# Designing an Antibody Fv Against an Aeromonas DUF7079 Family Protein

The target, a DUF7079 family protein from Aeromonas: MADQVTTKDLYEALSDIFIDNEVDYAHIASIARHFPLVHVEWVLFEWVAPICCTNGCSPVPPVWSGFQSELLWHDIQALLAKQKNAGLVMRFLFHLRGRCLRRVYADEWRTLSALLALE

The starting Fv, with VH and VL each numbered sequentially: VH: QVQLVESGGGLIQPGGSLRLSCAASGFTISSYFMSWVRQAPGKGLEWVSVIYNGGLTYYADSVKGRFTISRDNSKNTLYLQMNSLRAEDTAVYYCARGIKRSTGLLYWGQGTLVTVSS VL: QSALTQPPSASGSPGQSVTISCTGTSSDIIPLGNVSWYQQHPGKAPKLMIYEVSKRSSGVPDRFSGSKSGNTASLTVSGLQAEDEADYYCSSYDPFDETTVFGGGTKLTVL

Folding the sequences together gives this model.
């Protein structure tokens, strides 16, 4: 059990949803349970999924978890900065994409949410 | 039964330091989000800081760099170290425990008054 | 979201209903997040009434209800009673800053 769970740990854990292999939802939940549920949902669909989406949105290659974690962290920081500085039109487009991704990955979210409810 | 008891408030001069304590009973402090919320006399509530059960901490801009939230799990106690105190830090400081995985603050202490005055 | 706006006061007669609004800034296209409502009587600590927009905290009467539409959350107190006279605060979570913000508060007067 990690005594100190970081935001970077959350990003990496959620990115595992988008790998080609079988997803270890129990591990993802073990990290995600340390954050508010609304924050986990937001990070997944507004930050991680846009970068890691396998449906042609973002090809995330199979890499060492440490190396992939650093690239993911930097890409999310860049996206977050872009979102913070975005005008109203761009904020609307980001939100629309987030709604689309919630529909596309609804089953994955349902699976993770069920585990988070178990405590 | 859940109980939160704040202590450590008092009168202090600007520029001084003070450490608030919040003794928790009826639950394990590291399993919940723990927050400090303050209220200046006659004013509204102002969120100050949170420590998540995973150990991450966040601060309001008005206190960032001056205040440090921490906990001692062996004593089941939450702390707020307040440095470089200013007159505008004068307030009743509440310790509060969140609902599990939610941002709602369900249990509150009775507060401890900090007065920063020359 | 950098601020939550509440009316400074609201009033109603016993038995009536009153609604207190809580609005995020107009520059924010991101929907208002999970909203909580707190009741505070003079000299007392706040009491959580509503969390996650519409869920009542344990022991809170069902005449307190919460809702959200767009960027505005609302607390409705029906069947007003004298003990409902208090200050009411909304709060919301900001995912960009990972911080919580409170509204300025609404003083509810029962006439």
């Amino acid at each position: 059990m990690a005594d100190q769970v970081t935001t970077k740990d959350l990003y990496e854990a959620l990115s595992d949803i988008f790998i080609d292999n079988e997803v270890d939802y129990a591990h993802i939940a073990s990290i995600a349970r340390h954050f508010p549920l609304v924050h986990v949902e937001w990070v997944l669909f507004e930050w991680v999924a846009p970068i890691c989406c396998t449906n042609g949105c973002s090809p995330v290659p199979p890499v060492w978890s440490g190396f992939q974690s650093e690239l993911l962290w930097h890409d999310i920081q860049a996206l977050l900065a872009k979102q913070k500085n975005a005008g109203l039109v761009m904020r609307f487009l980001f939100h629309l994409r987030g709604r689309c991704l919630r529909r596309v990955y609804a089953d994955e979210w349902r699976t993770l949410s069920a585990l988070l409810a178990l405590e | 039964q859940v109980q939160l008891v704040e202590s450590g408030g008092g009168l202090i001069q600007p520029g001084g330091s003070l450490r608030l304590s919040c003794a928790a009973s009826g639950f394990t402090i590291s399993s919940y989000f723990m927050s400090w919320v303050r209220q200046a006399p006659g004013k509204g509530l102002e969120w100050v800081s949170v420590i998540y059960n995973g150990g991450l901490t966040y601060y309001a801009d008005s206190v960032k760099g001056r205040f440090t939230i921490s906990r001692d799990n062996s004593k089941n106690t939450l702390y707020l170290q307040m440095n470089s105190l200013r007159a505008e830090d004068t307030a009743v400081y509440y310790c509060a425990r969140g609902i599990k995985r939610s941002t709602g603050l369900l249990y509150w202490g009775q507060g401890t008054l900090v007065t920063v005055s020359s | 979201q950098s601020a939550l706006t509440q009316p400074p006061s609201a009033s109603g007669s016993p038995g009536q209903s009153v609604t207190i609004s809580c609005t995020g800034t107009s520059s924010d296209i991101i929907p208002l997040g999970n909203v909580s409502w707190y009741q505070q009587h003079p000299g007392k600590a706040p009491k959580l009434m509503i969390y996650e927009v519409s869920k009542r905290s344990s022991g809170v009467p069902d005449r307190f209800s919460g809702s959200k539409s767009g960027n505005t959350a609302s607390l409705t107190v029906s069947g007003l009673q004298a003990e409902d006279e208090a200050d009411y605060y909304c709060s919301s979570y900001d995912p960009f800053d990972e911080t919580t913000v409170f509204g300025g508060g609404t003083k509810l007067t029962v006439l």

All complexes described here are computed models, and all binding outcomes are predictions rather than measurements.

## Step 1. VL Glu98Gln

The VL Glu98Gln variant is predicted to bind the target better. In CDR-L3, the glutamate packs against the target's His39 and hydrogen bonds to it, and the glutamine does both as well. The contacts therefore do not explain the gain. One possibility is that a neutral amide is cheaper than a carboxylate to withdraw from water. This variant becomes the parent, the design on which the next substitution is made and against which it is judged.

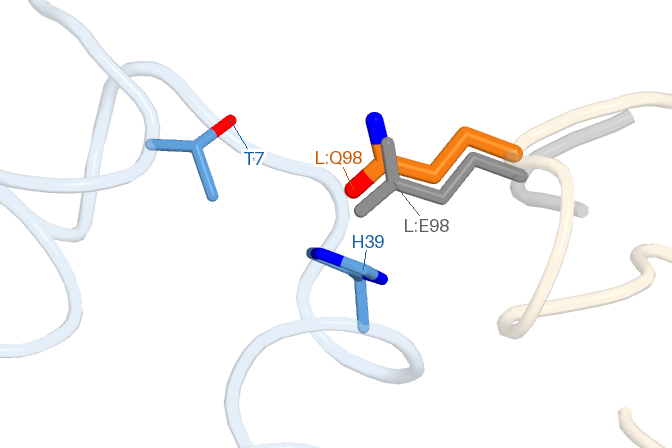
VL Glu98Gln beside target Thr7 and His39, with the old side chain in gray, the new one in orange and target residues in blue. Only one of the repeated predictions is pictured each time, with dashes for its possible hydrogen bonds; a bond that most other predictions lack is treated as absent in the text.

## Step 2. VL Asp97Gln

The expected effect of VL Asp97Gln is to leave binding about as it is. This CDR-L3 aspartate forms a salt bridge with the target's Lys84, whereas glutamine finds no lasting partner. VL Ile29 also loses its contact with target Arg91. The salt bridge apparently contributes little, as is common when water competes for both charges. The parent is unchanged.

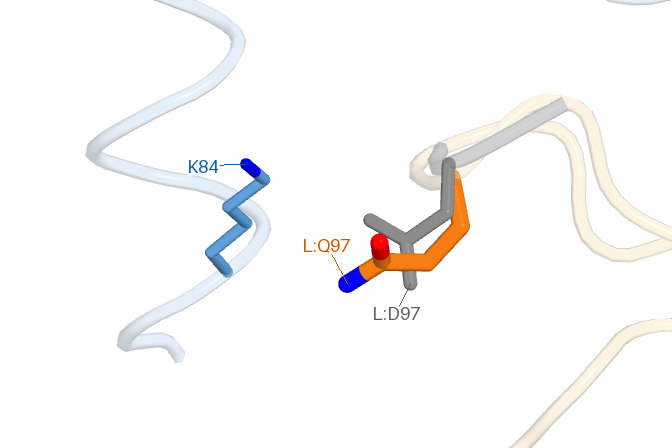
VL Asp97Gln shown with target Lys84.

## Step 3. VH Leu56Gln

Given VH Leu56Gln, the binder will likely bind the target much as before. The leucine, in CDR-H2, rests against target loop residues Thr6 and Phe35. Glutamine keeps the Phe35 contact and trades Thr6 for Val5, packing against it and hydrogen bonding to its backbone. Nearby, VH Tyr52 loses contact with target Phe35. The new polar interaction may roughly offset the lost nonpolar packing. The parent keeps its leucine.

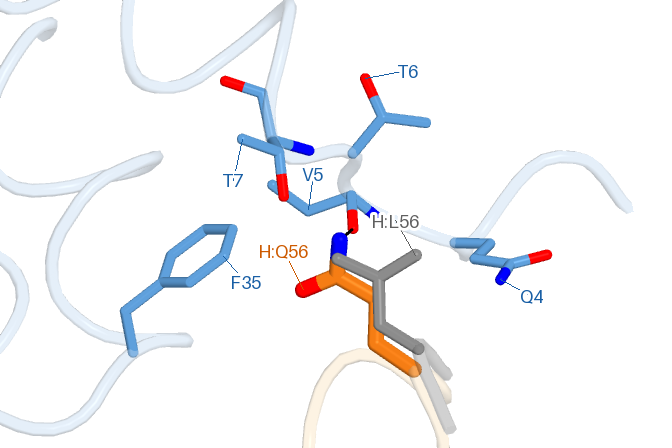
VH Leu56Gln among target Gln4, Val5, Thr6, Thr7 and Phe35.

## Step 4. VH Arg101Lys and VL Phe96Ser

Together, VH Arg101Lys and VL Phe96Ser are predicted to make the Fv bind the target worse. In CDR-H3, lysine preserves the arginine's backbone-to-backbone hydrogen bond with target Leu37. The salt bridge to target Glu119 gives way to simple packing, and a hydrogen bond to the backbone of target Leu116 appears.

The change in CDR-L3 is more drastic. VL Phe96 lies against the target's Trp42, Trp47, Leu80, Gln83 and Lys84, while serine reaches only Trp42. Elsewhere, VL Ile29 and VH Tyr52 lose contacts, and VH Leu56 and VL Pro95 gain some. Removing the ring from a largely hydrophobic patch is the likelier cause of the decline, although a paired change cannot establish that. Neither substitution is kept.

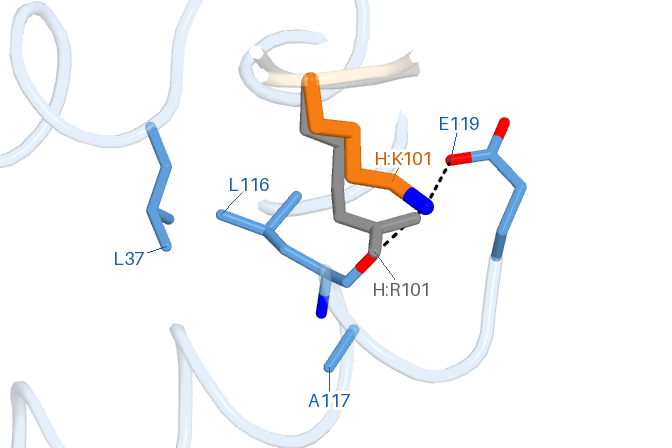
VH Arg101Lys with target Leu37, Leu116, Ala117 and Glu119.

## Step 5. VH Phe33Leu and VH Gly55Ala

Carrying VH Phe33Leu and VH Gly55Ala, the binder is expected to attach to the target far less firmly. In the parent, the CDR-H1 phenylalanine packs against target His34, Phe35 and Pro36, and the CDR-H2 glycine has no consistent contact. The variant cannot be placed reliably on the target, so there are no new contacts to interpret.

Leucine may be a poor replacement for a flat ring among three cyclic side chains. Alanine may also strain a loop that relies on backbone angles easily reached only by glycine. These explanations cannot be separated here, and the pair is discarded.

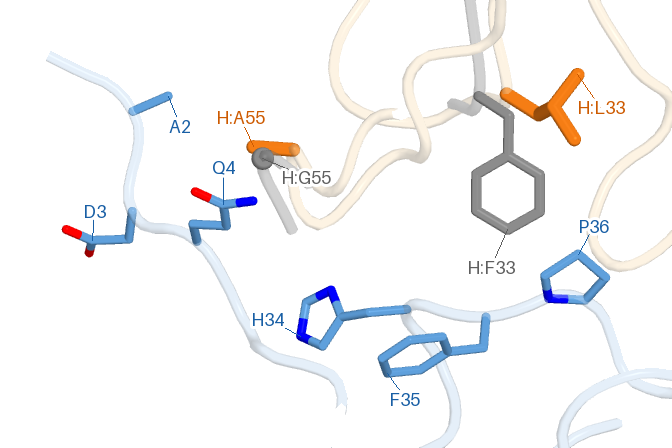
VH Phe33Leu and VH Gly55Ala with target Ala2, Asp3, Gln4, His34, Phe35 and Pro36.

## Step 6. VH Tyr58Phe

With VH Tyr58Phe, the binder is predicted to bind the target more strongly. This CDR-H2 tyrosine only grazes the target's Thr7, and phenylalanine makes no persistent contact at all. The differences appear elsewhere: VL Gln98 gains a hydrogen bond to target Thr7, while VH Asn53 loses one to target His34. Removing the hydroxyl may leave Thr7 freer to pair with the glutamine, but that explanation is indirect. The variant becomes the parent.

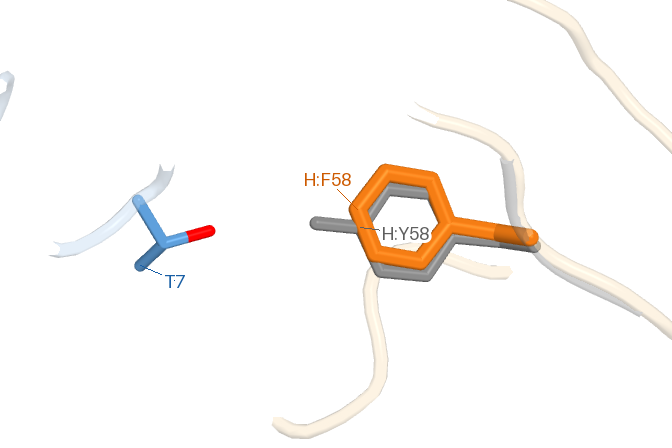
VH Tyr58Phe shown with target Thr7.

## Step 7. VH Leu56Asp

The VH Leu56Asp variant is predicted to bind the target worse. In the current parent, the leucine touches target Gln4, Val5, Thr6 and Phe35. Aspartate retains only the Thr6 contact and adds hydrogen bonds to the side chain and backbone of target Thr7.

Compare step 3, where glutamine was tolerated and still reached Phe35. Polarity alone is probably not the problem. A short, charged side chain seems to give up more in packing and hydration than its hydrogen bonds repay. Leucine stays.

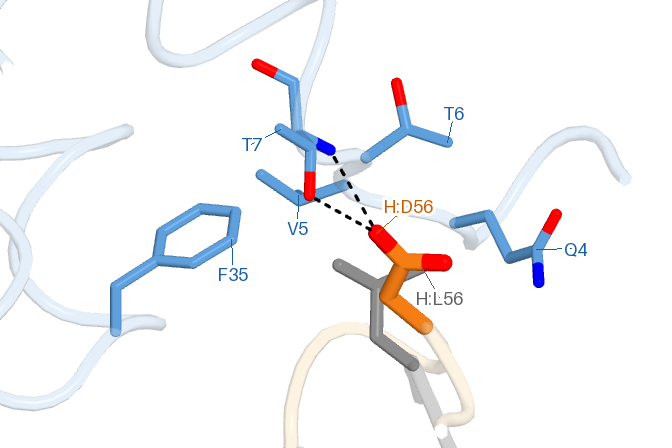
VH Leu56Asp among target Gln4, Val5, Thr6, Thr7 and Phe35.

## Step 8. VH Phe33Asp

What VH Phe33Asp does to predicted binding is weaken it. The phenylalanine's packing against target His34, Phe35 and Pro36 shrinks to a marginal contact with His34. VH Asn53 recovers its hydrogen bond to that histidine, evidently without making up the difference. This single substitution suggests that the aromatic ring matters, which fits step 5, though it does not reveal what the alanine contributed there. The parent retains VH Phe33.

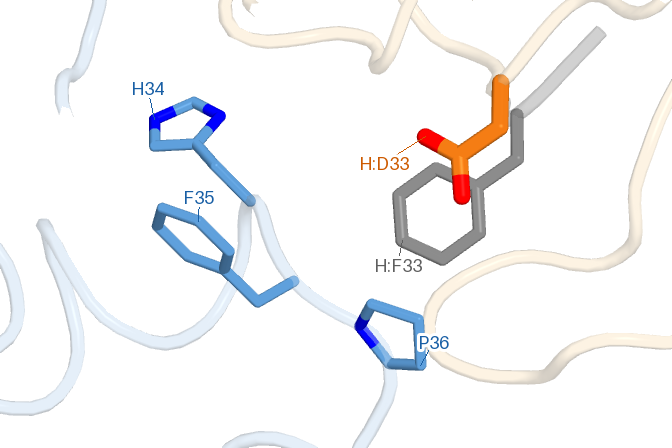
VH Phe33Asp with target His34, Phe35 and Pro36.

## Step 9. VL Gly33Leu and VL Phe96Tyr

If the binder is given VL Gly33Leu and VL Phe96Tyr, it is expected to bind the target better. In CDR-L1, glycine offers no regular contact, but leucine packs against the target's helical residues Val38 and Trp42. In CDR-L3, tyrosine keeps the phenylalanine's contacts with target Trp42, Trp47, Leu80, Gln83 and Lys84 and adds a hydrogen bond to Gln83.

The surroundings adjust. VL Ile29 shifts from target Gln83 to Lys84, VL Ile30 leaves target Trp42, and VH Arg101 stops packing on target Leu116. Both substitutions make chemical sense, since one covers hydrophobic surface and the other adds a polar partner without sacrificing the ring. Neither can be credited alone, and both enter the parent.

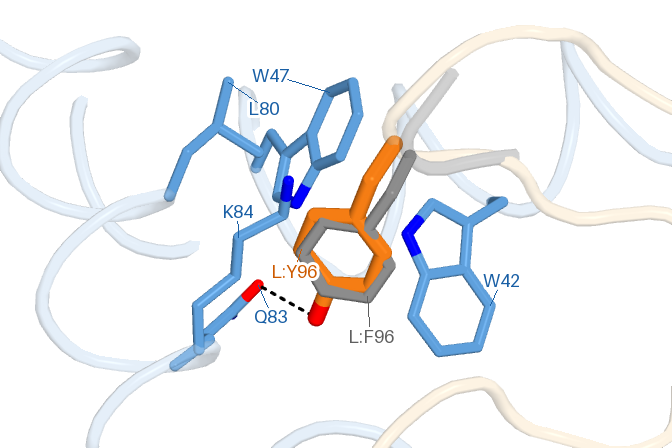
VL Phe96Tyr with target Trp42, Trp47, Leu80, Gln83 and Lys84.

## Step 10. VH Arg101Gly

VH Arg101Gly is predicted to make little difference to binding. The arginine packs against target Arg33, hydrogen bonds to the backbone of target Leu116 and forms a salt bridge with the target's terminal Glu119. Glycine loses all of this and keeps just the backbone-to-backbone hydrogen bond with target Leu37. VH Gly54 gains a backbone hydrogen bond with target Val5, and VL Ile29 loses target Lys84.

A side chain can look busy and still offer little net benefit. Here, the cost of immobilizing a flexible arginine beside another positive charge may cancel its gains. The result also points more strongly to the serine as the trouble in step 4. The parent is unchanged.

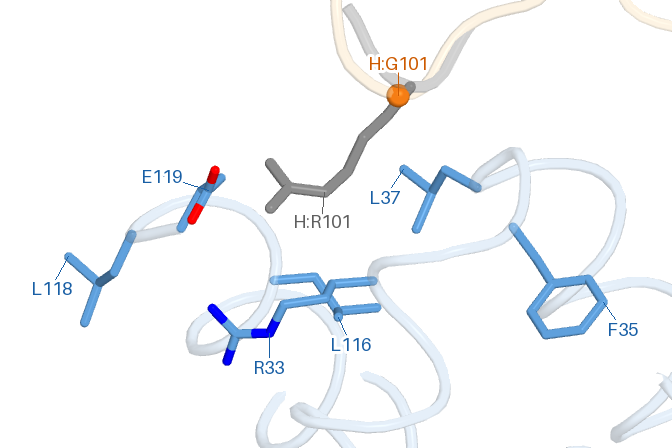
VH Arg101Gly with target Arg33, Phe35, Leu37, Leu116, Leu118 and Glu119.

## Step 11. VH Tyr52Leu

Carrying VH Tyr52Leu, the binder is expected to attach with about equal firmness. The CDR-H2 tyrosine lies against target Phe35 and Pro36, and leucine holds on to Phe35 alone. A smaller hydrophobic side chain seems sufficient at this position. With no clear gain, the tyrosine remains.

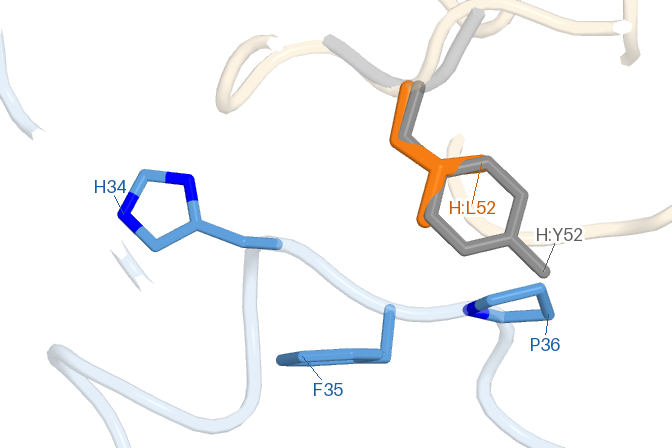
VH Tyr52Leu with target His34, Phe35 and Pro36.

## Step 12. VH Leu56Tyr and VL Tyr93Ser

With VH Leu56Tyr and VL Tyr93Ser, the binder is predicted to bind much less strongly. VH Leu56 contacts target Asp3, Thr6 and Phe35 in this parent, whereas the bulkier tyrosine touches only Gln4. In CDR-L3, VL Tyr93 packs against target Val38 and His39 and hydrogen bonds to His39. Serine maintains none of these contacts.

VL Tyr96 also loses target Trp42, and VL Gln98 loses its bond to target Thr7. New contacts from VH Asn53 to target His34 and from VL Glu52 to target Val38 apparently cannot compensate. Both chains give up packing, so the decline cannot be assigned to either substitution. Both are dropped.

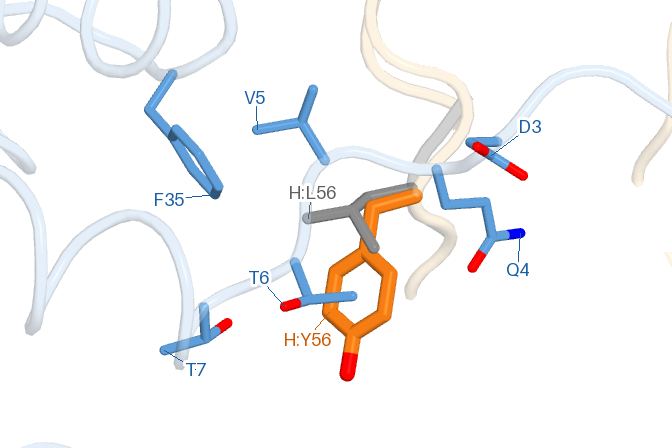
VH Leu56Tyr among target Asp3, Gln4, Val5, Thr6, Thr7 and Phe35.

## Step 13. VL Tyr96Gly

The VL Tyr96Gly variant is predicted to bind the target worse. The tyrosine spans target Trp42, Trp47, Leu80, Gln83 and Lys84 and hydrogen bonds to Gln83, but glycine merely brushes Trp47. Backbone hydrogen bonds appear from VH Gly55 to target Gln4 and from VL Ser26 to target Arg91, and VL Ile29 regains target Gln83. These scattered gains do not seem to replace a well-seated ring, a reading consistent with steps 4 and 9. The tyrosine stays.

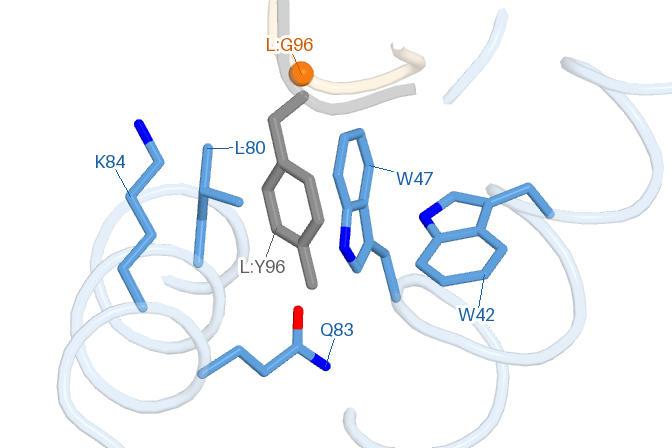
VL Tyr96Gly with target Trp42, Trp47, Leu80, Gln83 and Lys84.

## Step 14. VL Asn34Ser

The expected effect of VL Asn34Ser is to leave binding essentially as it is. Asparagine and serine at this CDR-L1 position both pack against target Val38, so the contact apparently does not require the amide. The parent is retained.

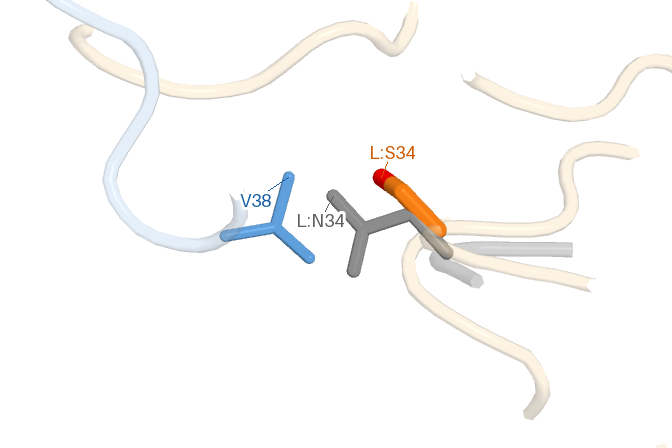
VL Asn34Ser shown with target Val38.

## The final design

The best design is the parent established in step 9. It carries VH Tyr58Phe together with VL Gly33Leu, Phe96Tyr and Glu98Gln. Its interface is modeled with confidence, and it is predicted to bind far better than the starting Fv.

Its sequence: VH: QVQLVESGGGLIQPGGSLRLSCAASGFTISSYFMSWVRQAPGKGLEWVSVIYNGGLTFYADSVKGRFTISRDNSKNTLYLQMNSLRAEDTAVYYCARGIKRSTGLLYWGQGTLVTVSS VL: QSALTQPPSASGSPGQSVTISCTGTSSDIIPLLNVSWYQQHPGKAPKLMIYEVSKRSSGVPDRFSGSKSGNTASLTVSGLQAEDEADYYCSSYDPYDQTTVFGGGTKLTVL

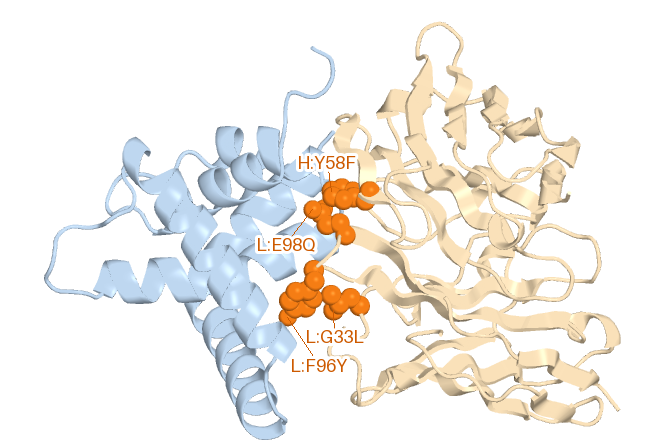
The whole final complex, with the target in pale blue, the binder in pale orange and the side chains that differ from the start as orange spheres.

## What this target wants from a binder

The predictions favor aromatic rings at two sites. VL position 96 covers the target's helical patch of Trp42, Trp47, Leu80, Gln83 and Lys84, where tyrosine can also form a hydrogen bond. VH Phe33 covers target His34, Phe35 and Pro36.

Around target Val38, His39 and Trp42, the favored designs have leucine at VL 33 and tyrosine at VL 93, though each was changed only as part of a pair. Neutral glutamine is preferred to glutamate at VL 98, and phenylalanine to tyrosine at VH 58. VH 56 suits a medium-sized, uncharged side chain that reaches target Phe35, such as leucine or glutamine.

The models are more forgiving at VH 52, VL 34, VL 97 and VH 101, and the salt bridges made by the last two appear dispensable. They argue against very small residues at VL 96, against aspartate at VH 33 or VH 56, and against the pairs VH Phe33Leu with VH Gly55Ala and VH Leu56Tyr with VL Tyr93Ser. Overall, predicted binding is best served by preserving hydrophobic packing and adding hydrogen bonds where they do not displace it.